Nanobody design against an AsnC family transcriptional regulator

Target, an AsnC family transcriptional regulator from Bacteroidales: METLDKIDLQILRVLQENARLTTKELAARVSLSSTPVFERLKRLEANGYIKKYMAIVDAEKLHQGFIVFCKVKMTRLNRDIAQDFSRIVQGIPEVTECYNISGSYDYLLKIHAKDMKHYQAFILNVLGTIEHLSSLESVFVMDELKHTYGIHF

Starting nanobody, numbered sequentially along the chain: QVQLQESGGGLVQAGGSLRLSCAASRSTFRLLNMNWYRQPPGMQRELVATIRGDDTIYYADSVKGRFTISRDRARNTVYLQMNSLKPEDTGVYYCNALYFNPAAMSLDRYWGQGTQVTVSS

A model of the two together, with the target as the first chain:
């Protein structure tokens, strides 16, 4: 953290818990006046330490609480195939996370669906059309025991 | 669990025709994509044709207008009709399929063992 001091880090920690604080409220939380906190906040935003502000939505209340992790194996994997897969997945709104992983599979996808019937249609009509897909294993989430939306630092 | 068996290969003179078959051990209704590949002597496999679950079709440029892919779901079979054959079409022809298992909500790709096609000049 060559360019961040303790106050900068504390601002980031507080914002991870509540980003709707006014500058005055944030300043009180870090024991500064509003002007230096505003200047620090703008620098943190400008320098990309804060990437964006978003609301966290309750998927179950929107009937999108059916969560599946898909493990995907490609027939072969090279730079072109990996770039094409990434581009395709970025265009699939049901997929909220995609990771290139180690082990027997190449990718791990997190998918939100309405129910099992909609998930089956998604496999058949979306994932099943992906070129070079060798296998797909579905891992159903039975219960979400912990999901932290910030990182510890 | 899915087995694919190619047949219909053989020796044919340039300009001739062959019809390849790929029989599946399970209903083709659950086979989402069916593909034909070929491996020319000393070269890597290359995609020749695809028929997808919604019956959309792709052909490689080298075979467009000469080859026709089709399926018979009642016979669990995919065909490749190869017309106007050239010596460059020589190789081992493989089918493969993507199978959907609704009990596990899984997809798995299976390959056949291949059938030899030789086109003499």
């Amino acid at each position: 953290m060559e360019t961040l001091d303790k106050i900068d880090l504390q601002i980031l920690r507080v914002l991870q818990e509540n980003a709707r604080l006014t500058t005055k409220e944030l300043a009180a939380r870090v024991s500064l006046s509003s002007t230096p906190v505003f200047e620090r906040l703008k620098r943190l935003e400008a320098n990309g330490y804060i990437k964006k502000y978003m609301a966290i939505v309750d998927a179950e209340k929107l009937h999108q609480g059916f969560i599946v992790f898909c493990k995907v194996k490609m027939t072969r994997l090279n730079r072109d195939i990996a770039q094409d897969f990434s581009r395709i997945v970025q265009g699939i709104p049901e997929v909220t996370e995609c990771y290139n992983i180690s082990g027997s599979y190449d990718y791990l996808l997190k998918i939100h669906a309405k129910d099992m019937k909609h998930y089956q249609a998604f496999i058949l009509n979306v994932l099943g059309t992906i070129e070079h897909l060798s296998s797909l294993e579905s891992v159903f989430v039975m219960d979400e025991l912990k999901h932290t939306y910030g990182i510890h630092f | 669990q899915v087995q694919l068996q190619e047949s219909g290969g053989g020796l044919v003179q340039a300009g001739g025709s062959l019809r390849l078959s790929c029989a599946a051990s399970r209903s083709t209704f659950r086979l989402l994509n069916m593909n034909w590949y070929r491996q020319p002597p000393g070269m890597q496999r290359e995609l020749v044709a695809t028929i997808r679950g919604d019956d959309t079709i792709y052909y490689a440029d080298s075979v467009k207008g000469r080859f026709t892919i089709s399926r018979d779901r009642a016979r669990n079979t995919v065909y490749l009709q190869m017309n106007s054959l050239k010596p460059e079409d020589t190789g081992v022809y493989y089918c493969n399929a993507l199978y959907f298992n609704p009990a596990a909500m899984s997809l798995d790709r299976y390959w056949g063992q291949g059938t030899q096609v030789t086109v003499s000049s």

All structures and binding outcomes here were computed, and none was measured.

1. The candidate with L98->E, F100->Y, M105->Y and L107->S was predicted to be strongly affinity-lowering against the starting design, which served as the reference. These CDR3 residues had covered a largely hydrophobic target surface, including I123, L124, L133, L136 and F140. The candidate could not be placed reliably. Added charge and hydroxyl groups probably suited that surface poorly, though no single edit could be blamed.

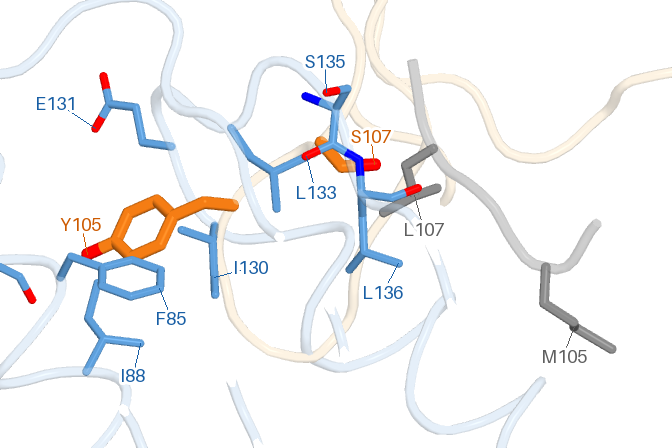
M105->Y and L107->S overlaid on the reference pose near target L133, S135 and L136, with old side chains gray, new ones orange and target residues blue. The close-ups each come from a single predicted structure, whose polar contacts are dashed; only those that persist from model to model count as bonds in the text.

2. Put simply, F100->V made the modelled binder stick far less tightly. The phenyl ring had rested against Q120, I123 and L124 on a target helix, and with valine no dependable binding position emerged. The short, branched side chain probably could not span that patch.

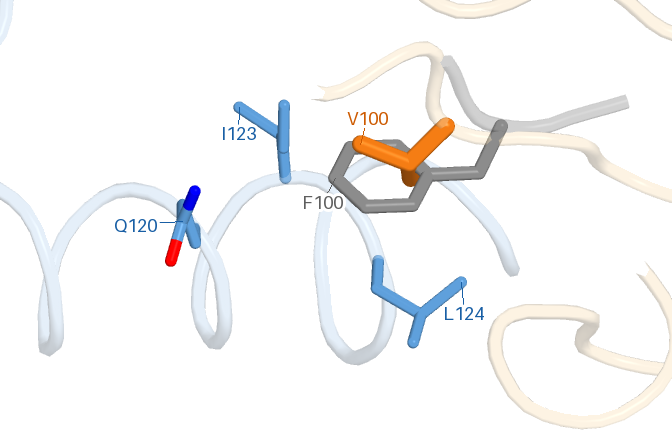
F100->V beside target Q120, I123 and L124.

3. It seemed from the prediction that the M105->W candidate bound less strongly than the reference. Tryptophan kept methionine's contacts with target M116, Y119, Q120, I123 and F140, and added a backbone-to-backbone hydrogen bond with target S138. The contacts did not explain the decline.

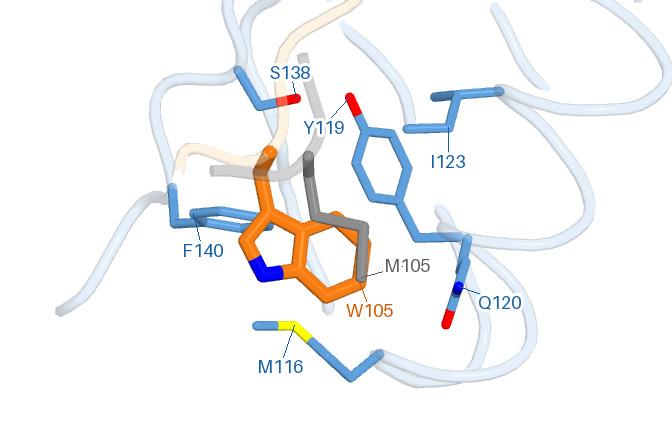
M105->W among target M116, Y119, Q120, I123, S138 and F140.

4. The candidate with L98->I, F100->I, A104->P and L107->M showed greatly reduced predicted binding. Its placement was uncertain. The edits stayed nonpolar but removed the ring facing the target helix and replaced the leucine lying against target I123, L133 and L136, suggesting that shape mattered as well as hydrophobicity.

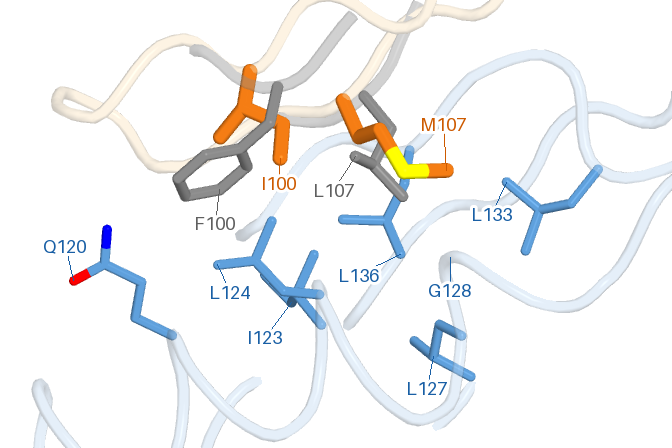
L107->M and F100->I near target Q120, I123, L124, L133 and L136.

5. The combination of L98->E, S106->R, L107->P and D108->V was computed to be strongly affinity-lowering. No reliable complex emerged. Binder S106 and D108 had only grazed the target, whereas L107 had made a backbone hydrogen bond with L136 on a target strand. Proline lacks an amide hydrogen and may have disrupted this pairing, though its effect was not isolated.

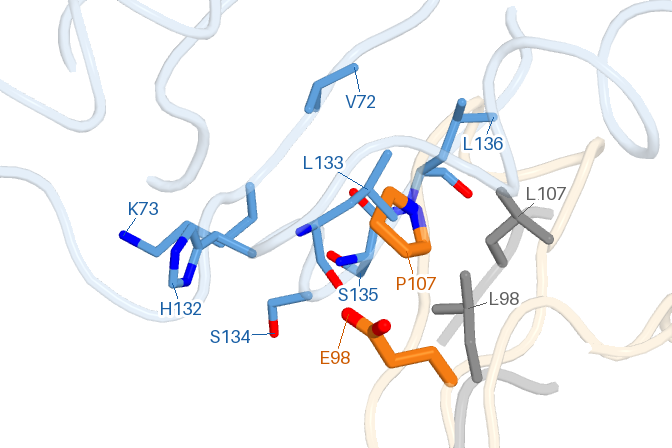
L107->P and L98->E overlaid on the reference pose near target L133, S134, S135 and L136.

6. Together, L32->A, N33->T, L107->P and R109->Y made the binder stick far less tightly in the prediction. In the reference, CDR1 residues L32 and N33 had met target L124 and G128, respectively, while binder R109 had hydrogen-bonded to the backbone of target L133 and S134. The new contacts could not be trusted, but both the helix and strand contacts may have suffered.

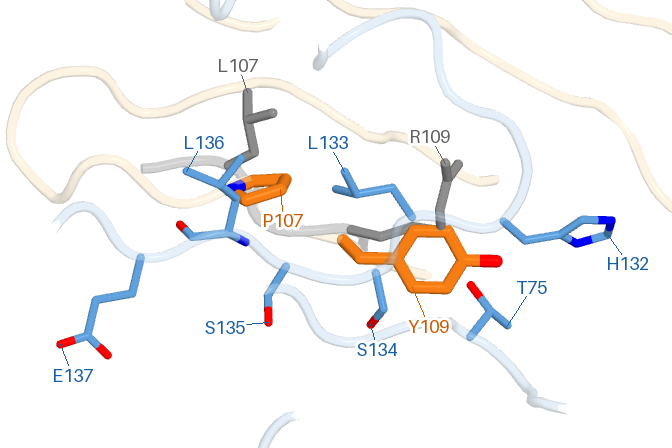
R109->Y and L107->P overlaid on the reference pose near target L133, S134, L136 and E137.

7. The A104->H candidate seemed, as modelled, to bind about as strongly as the reference. Both residues only brushed target S138 and F140, so this CDR3 position probably had room for a larger side chain but little for it to grip. The edit was not kept.

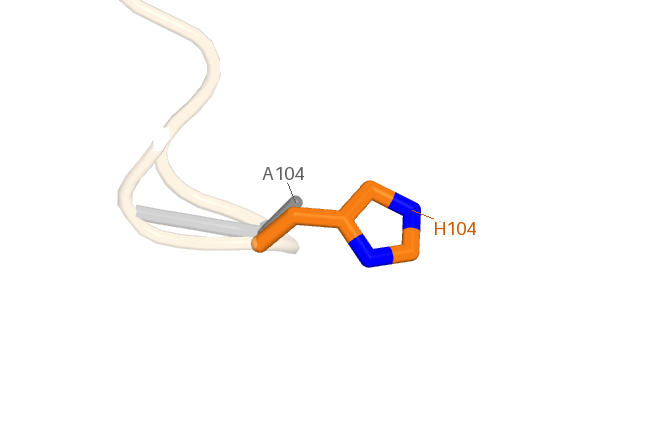
A104->H, with no target residue close enough to be drawn.

8. The L31->A candidate showed improved predicted binding and became the reference. Neither residue at this CDR1 position touched the target consistently, but neighbouring binder L32 gained a contact with target G128. The benefit was probably indirect, with the smaller side chain letting the loop settle differently.

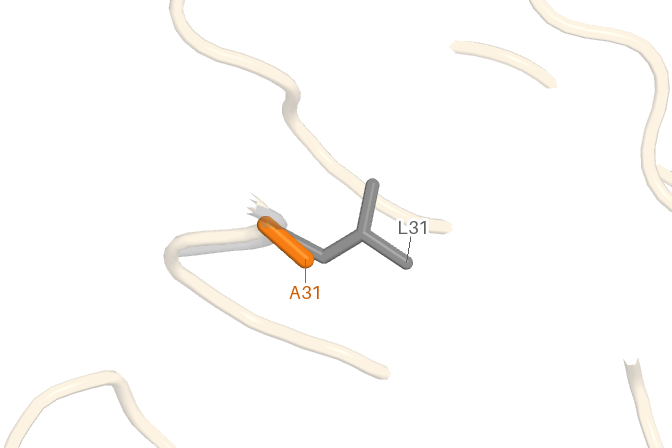
L31->A, with no target residue within drawing range.

9. The candidate adding R30->I, N33->D, D55->G and P102->A was predicted to be affinity-enhancing and became the reference, with L31->A retained. Binder R30 had lain against target L124, and binder N33 had by then only grazed target G128. None of the new residues made a lasting contact, and binder L98 drew back from target G128. These changes did not explain the gain, and no edit could be credited alone.

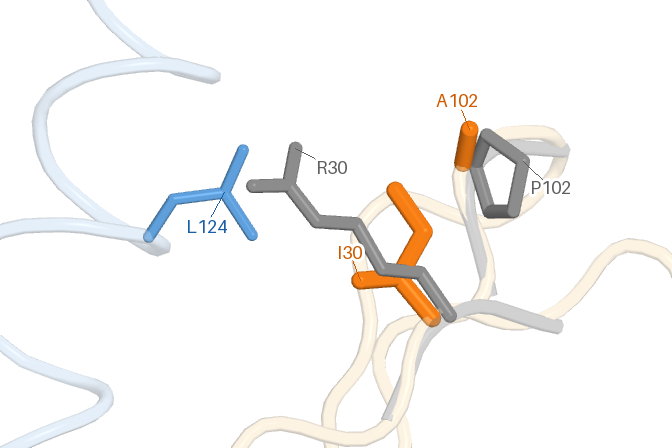
R30->I and P102->A, shown with target L124.

10. Put simply, L32->I, F100->Y, L107->F and R109->K made the modelled binder stick far less tightly. Binder I32 lost leucine's contacts with target L124 and G128. Binder Y100 hydrogen-bonded to target Q120, but both it and binder M105 lost target I123. Binder F107 and K109 kept the strand pairing and reached target G128, while framework R45 formed a salt bridge with target E131. The additions apparently could not offset the lost hydrophobic packing along the helix.

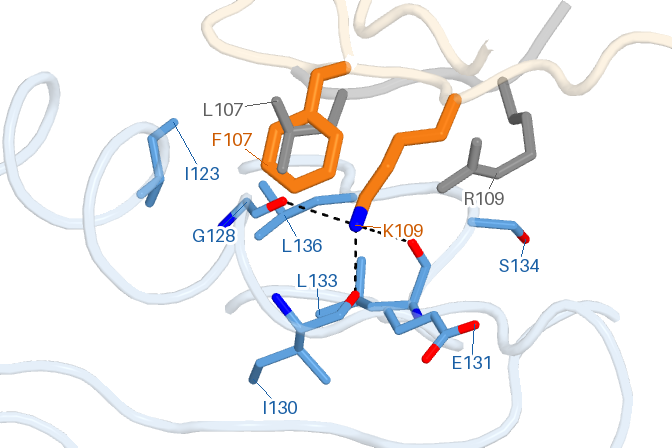
L107->F and R109->K near target I123, G128, E131, L133, S134 and L136.

11. It seemed that the candidate with F100->H, A104->N, L107->V and R109->L bound far less strongly than the reference in the prediction. Its position on the target was unresolved. A more polar ring facing the helix, a shorter side chain facing target L133 and L136, and the loss of arginine's hydrogen-bonding group could each have contributed.

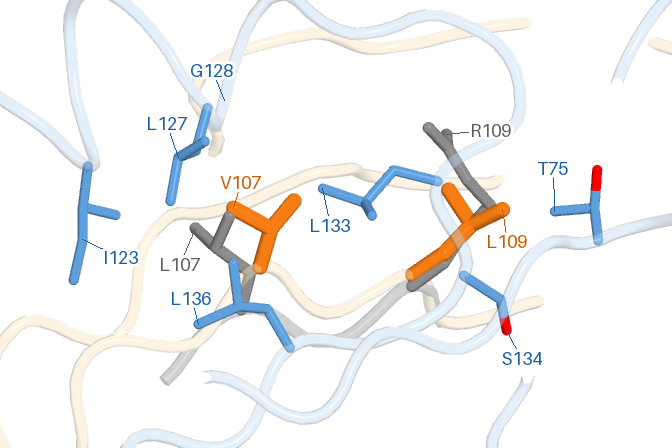
L107->V and R109->L overlaid on the reference pose near target I123, L133, S134 and L136.

12. The candidate with L32->K, L98->F, F100->L and D108->E showed sharply reduced computed binding. It gave no trustworthy arrangement. Binder L98 and D108 had touched the target only lightly, while L32 and F100 had both covered target L124. Introducing a charge and removing a ring beside that leucine were plausible costs, as was extra bulk at binder position 98.

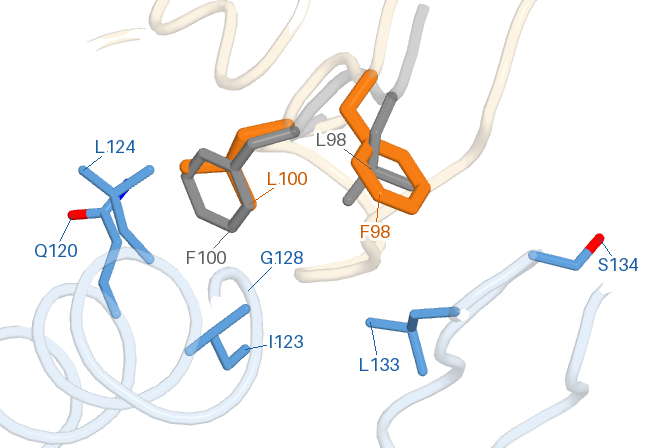
F100->L and L98->F near target Q120, I123, L124, G128 and L133.

13. The set of L98->I, F100->L, S106->V and L107->F was predicted to be strongly affinity-lowering. The complex was too uncertain for contacts to be read. Binder F100 and L107 had shared target I123, and shrinking one while enlarging the other may have spoiled their fit, although the accompanying edits could also have mattered.

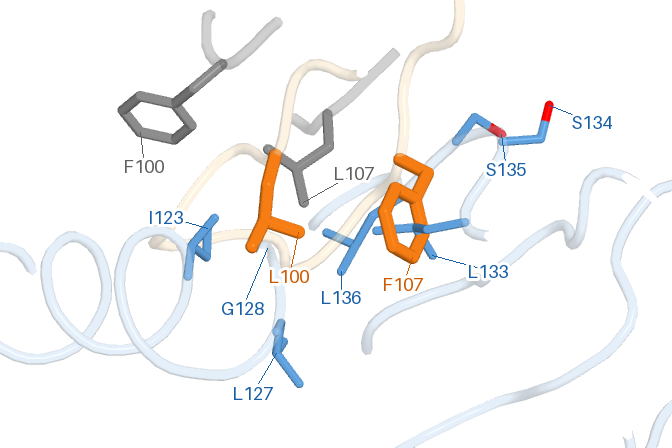
L107->F and F100->L overlaid on the reference pose near target I123, L127, L133 and L136.

14. On its own, L98->Y made the modelled binder stick far less tightly. Tyrosine, like leucine, only skimmed target G128, L133 and S134. However, binder L32 lost target L124, and binder L107 lost target L133. The bulkier ring probably disturbed the surrounding packing, so light contact did not mean the position was free to vary.

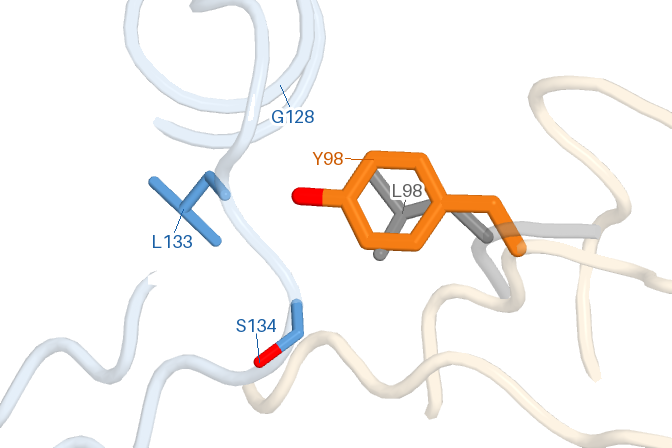
L98->Y beside target G128, L133 and S134.

15. The F100->L candidate appeared in the prediction to bind less strongly than the reference. Leucine kept target L124 but lost target Q120 and I123. Binder L107 also lost target L133, although binder M105 gained target Y119. Leucine seemed to cover only part of the patch that the ring had spanned.

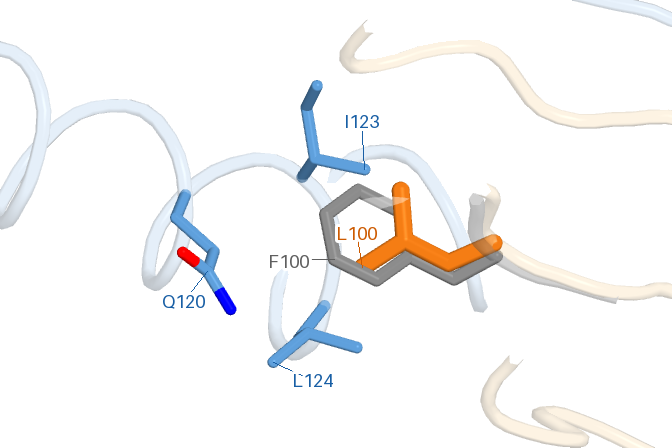
F100->L beside target Q120, I123 and L124.

The best design was candidate 9, carrying R30->I, L31->A, N33->D, D55->G and P102->A. Its predicted binding was far better than that of the starting design, and its interface was modelled with moderate confidence.

Final sequence: QVQLQESGGGLVQAGGSLRLSCAASRSTFIALDMNWYRQPPGMQRELVATIRGDGTIYYADSVKGRFTISRDRARNTVYLQMNSLKPEDTGVYYCNALYFNAAAMSLDRYWGQGTQVTVSS

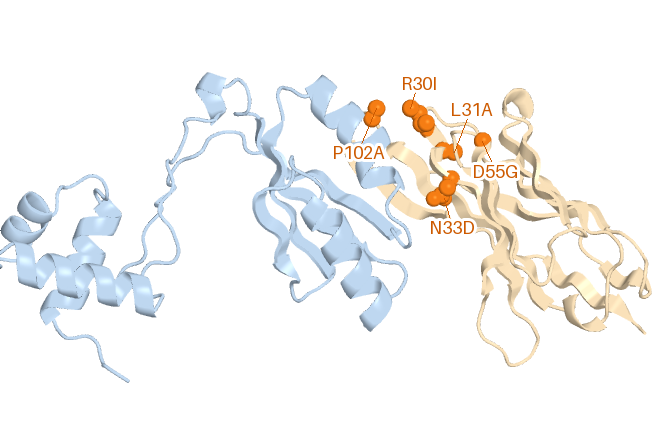
The whole final complex, with the target pale blue, the binder pale orange and side chains that differ from the start as orange spheres.

For this target, the predictions favored a hydrophobic CDR3 bridging a helix and a strand. Binder position 100 did best with phenylalanine across target Q120, I123 and L124. Position 105 preferred flexible methionine to tryptophan against target M116, Q120, I123 and F140. Binder L107 and R109 paired with the backbone of target L136 and S134, with leucine supplying nonpolar packing and arginine a hydrogen bond to target L133, though neither was edited alone. Binder L32 lay against target L124 and G128, and CDR2 residue R52 hydrogen-bonded to the latter's backbone.

The predicted gains came from leaving this core intact and editing around it, most clearly with a small alanine at binder position 31. The predictions disfavored aliphatic replacements for binder F100, tyrosine at position 98, and every tested combination that changed several core residues at once.